# Designing an antibody Fv against NikR

The target is the CopG family transcriptional regulator NikR from Haloredivivus sp.

Target sequence: MSGLHQDLNDRDELRGEMNAVIVVRHPHKHEHGISEISHRFDDVVTTQLHSKLNSEKCLEVFHTNGSAEKIIEFYNQLEGSKHTESVNILPQNTP

Starting Fv, numbered sequentially along each chain: VH: EVQLVESGGGLVQPGGSLRLSCAASGFTIRNNGMHWVRQAPGKGLEWVASIIPAFGKTSYADSVKGRFTISADTSKNTAYLQMNSLRAEDTAVYYCARDLELRGVIIYALAYWGQGTLVTVSS VL: DIQMTQSPSSLSASVGDRVTITCRASQSEDGLPAWYQQKPGKAPKLLIYSKGRLHSGVPSRFSGSRSGTDFTLTISSLQPEDFATYYCQQGQFTTYAYTFGQGTKVEIK

Predicted structure:
Amino acid sequence: MSGLHQDLNDRDELRGEMNAVIVVRHPHKHEHGISEISHRFDDVVTTQLHSKLNSEKCLEVFHTNGSAEKIIEFYNQLEGSKHTESVNILPQNTP
Amino acid sequence: EVQLVESGGGLVQPGGSLRLSCAASGFTIRNNGMHWVRQAPGKGLEWVASIIPAFGKTSYADSVKGRFTISADTSKNTAYLQMNSLRAEDTAVYYCARDLELRGVIIYALAYWGQGTLVTVSS
Amino acid sequence: DIQMTQSPSSLSASVGDRVTITCRASQSEDGLPAWYQQKPGKAPKLLIYSKGRLHSGVPSRFSGSRSGTDFTLTISSLQPEDFATYYCQQGQFTTYAYTFGQGTKVEIK
Repeated sequence: MSGLHQDLNDRDELRGEMNAVIVVRHPHKHEHGISEISHRFDDVVTTQLHSKLNSEKCLEVFHTNGSAEKIIEFYNQLEGSKHTESVNILPQNTP
Repeated sequence: EVQLVESGGGLVQPGGSLRLSCAASGFTIRNNGMHWVRQAPGKGLEWVASIIPAFGKTSYADSVKGRFTISADTSKNTAYLQMNSLRAEDTAVYYCARDLELRGVIIYALAYWGQGTLVTVSS
Repeated sequence: DIQMTQSPSSLSASVGDRVTITCRASQSEDGLPAWYQQKPGKAPKLLIYSKGRLHSGVPSRFSGSRSGTDFTLTISSLQPEDFATYYCQQGQFTTYAYTFGQGTKVEIK
């Protein structure tokens, strides 16, 4: 179901803020590339959890809060990166 | 359902002006990426301009910078393309399109398209 | 500016053939590939976005992949309804500017 133009909270639209969890799976050897991307978005990344899945693969969990424009850009840069295998986003404050 | 309906196309002389409208329904344009994409007869697709109204973010192709202005009226749920100083090479079908959106996240891919409106610039 | 070079410009194939279309971007780290199908007189339809995710309603014979700056659309078994022109597209994240490839016309014998 597509949203109606009045589905969104007017406060959220005006501030353009967002809270989201971004989960990234990547090869162990690409860790530096993920860090380079996340560093550009330090202003919205509140925590980062790194996990080894096995000897070759890693998982990053980014908790983000702040500018929706920045968080969307962060997600899209991760998704477009050659360093990531999969990227999933779980917005926490969508209507 | 998401619908985009373009209007305002027509015949115009070089140097003239025209304003295209894209009336949107089934979603609010304020929090979505809205685009104009054109296609000259027998040619490929050319992106023209984009807007995210909530962010005040606009972008333009080099071929139209300084001549075209994209805008939105969120109270009417309508995007616009003001085209000034028109040239013969601006002749095309103009499509309105919207980015794919997933729960407030804009994905940079054009998932929804209108039917197009023809702009012909000839002397 | 991202440059998108699409090849081939046209191809002819039989029903059942595997078809591959390639698009090369001048920058791989600043964009997400998308693929579109367009039939004469119609607006384009989104097929593939991101790294190969199928848009809703798109048949599974369509797939997308990426290797560096090369993005590939594959039709695993060409069907009569796949006669169309295909475009790749990439968006520039920082400027929110899009670029399309020049298109590939697929003709079915």

Every structure and every claim about binding here comes from computed predictions, not measurements.

## The CDR1, CDR2 and CDR3 loops

Step 1. Heavy F27 has no steady contact, heavy R30 grazes target E13, heavy F55 rests on target E69 and I72, and light L32 on target N76, E79 and G80. What follows from heavy F27L, R30N and F55Y with light L32Y?

Prediction: Essentially no change, so the parent sequence stays. Heavy Y55 keeps target E69 and light Y32 only brushes G80, while light K51 gains packing that may compensate.

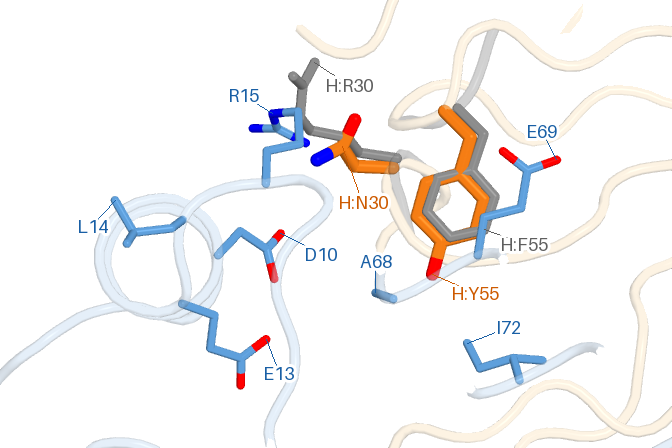
Heavy F55Y and R30N near target E13, R15, E69 and I72, with old side chains gray, new ones orange and target residues blue. Throughout, dashed lines are the polar contacts of just the one model drawn; some don't hold up in repeat predictions, and the text doesn't count them.

Step 2. Heavy G26 has no steady contact, heavy T28 touches target L4, heavy V105 meets target Y75 and I89, and light G31 skims target G80. How do heavy G26L, T28S and V105Y with light G31Q fare?

Prediction: They bring a predicted loss and are dropped. No reliable pose emerges. Bulk at heavy 105 or light 31 could crowd the interface, but neither mutation is tested alone.

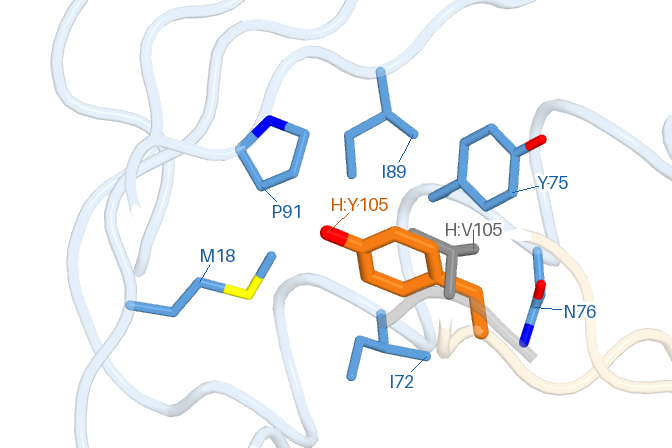
Heavy V105Y near target I72, Y75, N76 and I89.

Step 3. Heavy Y108 lies against target N76. What does heavy Y108L do?

Prediction: A large predicted gain makes this the parent sequence. Leucine still touches target N76, while light F93 trades target Q77 for E69, I72 and E73. The smaller side chain may let its neighbours settle along the helix.

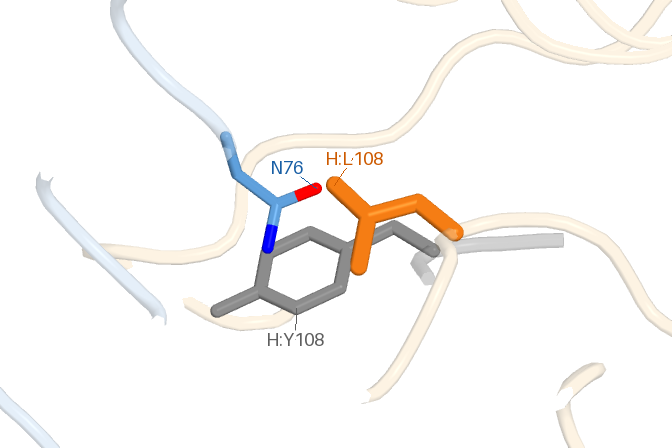
Heavy Y108L beside target N76.

Step 4. Heavy I106 hydrogen-bonds through its backbone to target N76. How does heavy I106L compare?

Prediction: It is a predicted loss, and isoleucine stays. The bond survives, so the contacts do not explain the result.

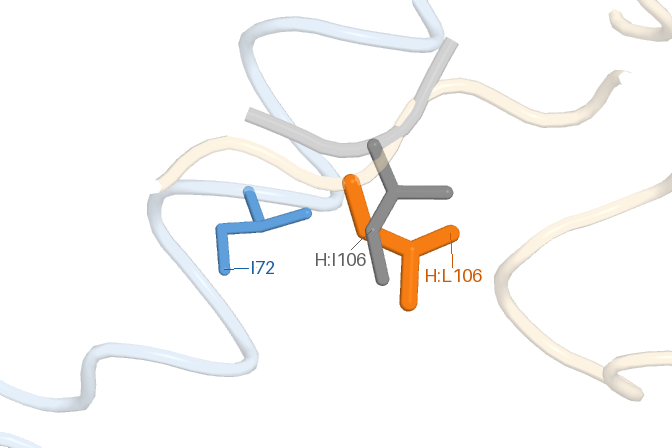
Heavy I106L near target I72.

## Along the target helix

Step 5. Heavy R30 now bonds to target E13's backbone. Light S50 hydrogen-bonds to target E79, light R53 pairs with E79 and binds V87's backbone, and light F93 covers target E69, I72, E73 and N76. What about heavy R30D with light S50Y, R53D and F93N?

Prediction: The predicted loss is large, and the set is discarded. The pose becomes uncertain. Charge reversal beside acidic target E79 is a plausible cause, though the mutations cannot be separated.

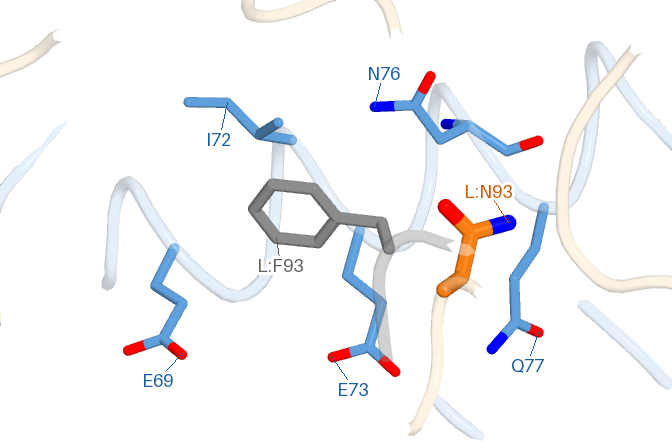
Light F93N, overlaid on the parent sequence's pose, near target E69, I72, E73 and N76.

Step 6. Heavy F55 sits on target A68, E69 and I72. What happens with heavy F55I?

Prediction: Phenylalanine stays, since isoleucine gives a large predicted loss and no dependable pose. Tyrosine is tolerated within step 1's set, suggesting that this end of the helix suits a flat aromatic ring.

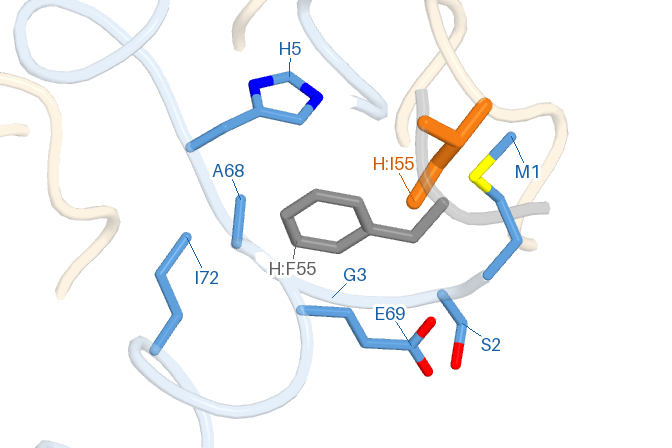
Heavy F55I near target A68, E69 and I72.

Step 7. Light L32 contacts target N76, E79 and G80. What does light L32H change?

Prediction: This predicted gain is carried forward. Histidine keeps those contacts and adds a hydrogen bond to target N76's backbone, which leucine's side chain cannot make. Its compact ring probably fits more closely than step 1's tyrosine.

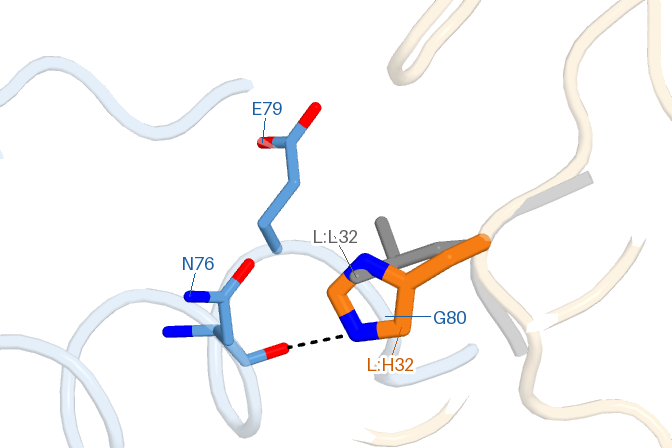
Light L32H with target N76, E79 and G80.

Step 8. Heavy I106 still makes its backbone bond to target N76. How does heavy I106L fare alongside light H32?

Prediction: A predicted loss leaves the parent sequence unchanged. The bond again persists. Isoleucine, branched close to the backbone, may hold the loop in a better shape.

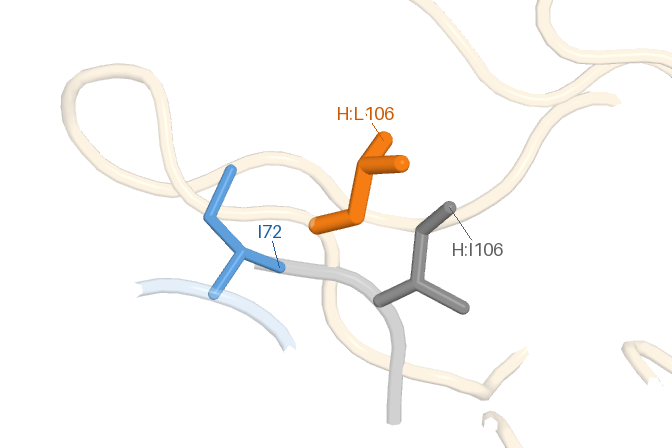
Heavy I106L beside target I72.

Step 9. Heavy L108 leans on target N76. What is the effect of heavy L108N?

Prediction: Leucine is retained, as asparagine brings a predicted loss. The shorter, polar side chain hardly reaches target N76. Together with step 3, this suggests a preference for medium-sized nonpolar side chains here.

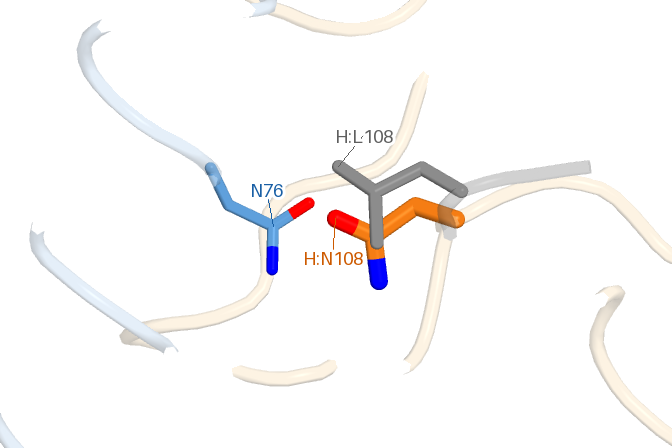
Heavy L108N beside target N76.

## Heavy CDR1 and the loops around target Y75

Step 10. Heavy R30 only grazes target R15. What does heavy R30K do?

Prediction: The result is about level, and arginine stays. Lysine forms a salt bridge with target D12, but such peripheral charge pairs may be too exposed to water to add much.

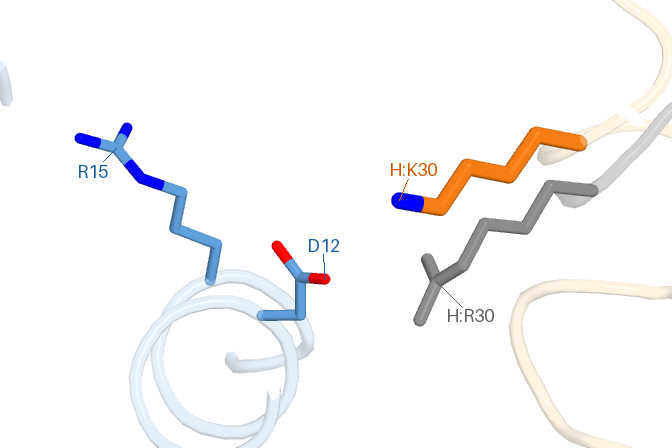
Heavy R30K near target D12 and R15.

Step 11. Heavy N31 touches target R15, heavy L102 has no steady partner, heavy I107 meets target Y75, and light F93 covers target E69, I72, E73 and N76. What comes of heavy N31S, L102Y and I107L with light F93I?

Prediction: Together they yield a predicted gain and become the parent sequence. The pose shifts: heavy Y102 reaches target Y75 and I89, heavy L107 keeps Y75, and light I93 lies on E73, N76 and Q77. Heavy S31 makes no steady contact. Light R66 and Y96 gain hydrogen bonds, while light S50 and T94 lose theirs. Added nonpolar packing may help, but no single mutation can be credited.

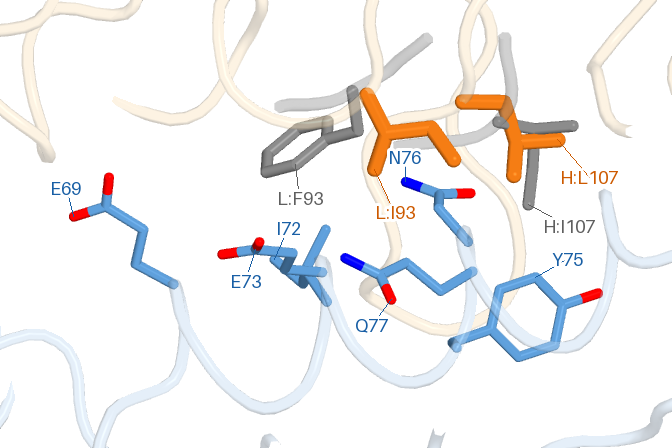
Light F93I and heavy I107L near target E73, Y75, N76 and Q77.

Step 12. Heavy L107 rests against target Y75. How does heavy L107F compare?

Prediction: It is set aside after a predicted loss. Phenylalanine still meets target Y75, but the pose moves. Heavy Y102 loses target Y75 and I89, and heavy K57 loses its salt bridge to E69. The ring probably displaces its neighbours.

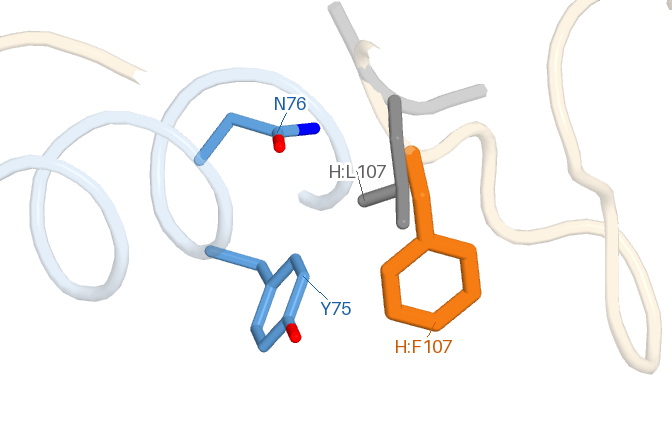
Heavy L107F near target Y75 and N76.

Step 13. Heavy I106 retains its backbone bond to target N76. What does heavy I106L do with heavy Y102 present?

Prediction: Another predicted loss keeps isoleucine in place. The bond holds and contacts appear elsewhere, but heavy Y102 leaves target Y75 and heavy R103 leaves I89. This fits a role for isoleucine in shaping the loop.

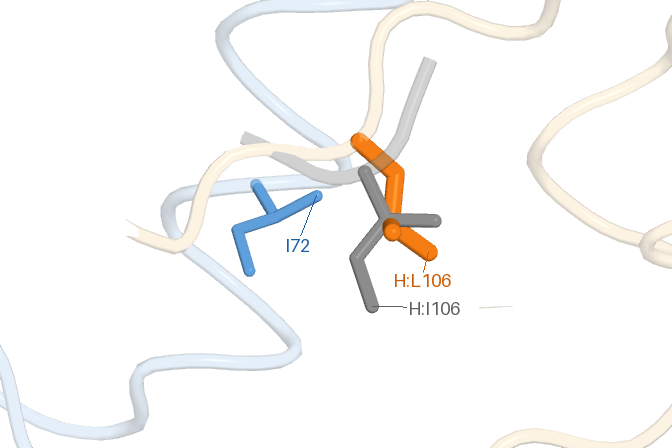
Heavy I106L close to target I72.

Step 14. Heavy F55 covers target E69 and I72, heavy G104 skims target M18 and I72, heavy L107 meets target Y75, and light S50 touches target E79. What follows from heavy F55Y, G104I and L107G with light S50Y?

Prediction: The set incurs a large predicted loss and is dropped, with no trustworthy pose. Removing one glycine and adding another could distort heavy CDR3. Light S50Y also appears in step 5, but is never isolated.

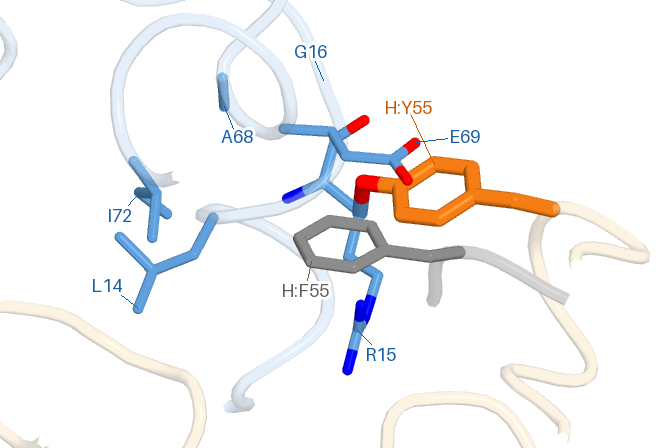
Heavy F55Y near target A68, E69 and I72.

Step 15. Heavy Y102 lies across target Y75 and I89. What happens with heavy Y102A?

Prediction: A large predicted loss results, so tyrosine stays. Alanine makes no steady contact, heavy R103 stops packing on target I89, and heavy L108 leaves N76. The ring apparently both covers this patch and supports nearby contacts.

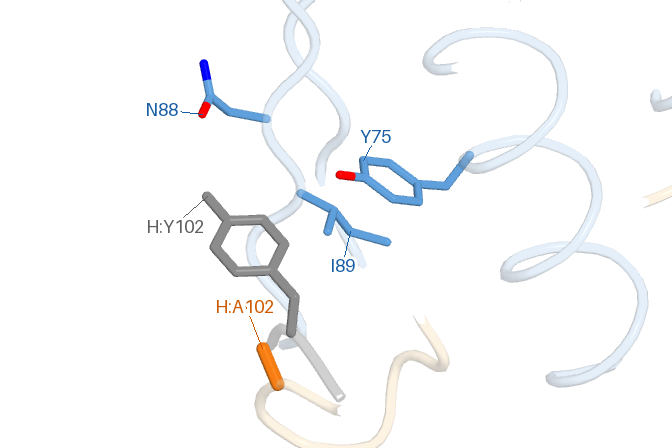
Heavy Y102A near target Y75, N88 and I89.

## The whole interface

The best design comes from step 11, with a confidently modelled interface and a large predicted gain over the start. It carries heavy N31S, L102Y, I107L and Y108L, plus light L32H and F93I.

Final sequence: VH: EVQLVESGGGLVQPGGSLRLSCAASGFTIRSNGMHWVRQAPGKGLEWVASIIPAFGKTSYADSVKGRFTISADTSKNTAYLQMNSLRAEDTAVYYCARDLEYRGVILLALAYWGQGTLVTVSS VL: DIQMTQSPSSLSASVGDRVTITCRASQSEDGHPAWYQQKPGKAPKLLIYSKGRLHSGVPSRFSGSRSGTDFTLTISSLQPEDFATYYCQQGQITTYAYTFGQGTKVEIK

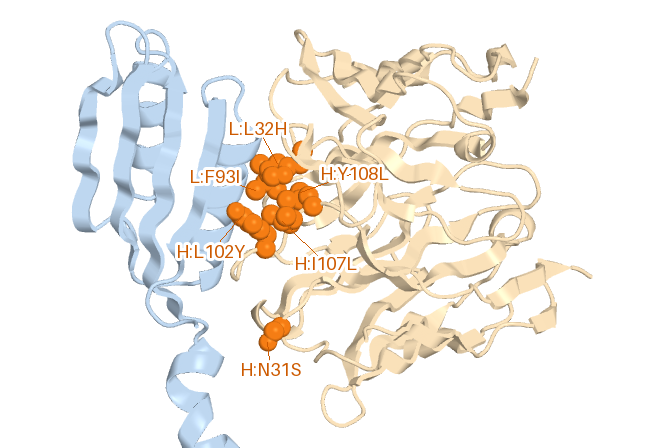
The final complex, with the target pale blue, the binder pale orange and side chains that differ from the start as orange spheres.

The predictions favor a binder that covers the target helix from E69 to G80 and the strand around I89. For target Y75 and I89, they favor tyrosine at heavy 102, alongside heavy V105 and an aliphatic side chain at heavy 107. Target E69 and I72 suit an aromatic ring at heavy 55, with heavy K57 pairing with E69. Around target N76, they favor isoleucine at heavy 106, leucine at heavy 108 and a hydrogen-bonding histidine at light 32.

The modelled interface also keeps light K51 bonded to the target backbone, light R53 paired with target E79, and light E29 paired with target K82, although none is tested alone.

The predictions argue against isoleucine at heavy 55, alanine at heavy 102, leucine at heavy 106, phenylalanine at heavy 107, and tyrosine or asparagine at heavy 108.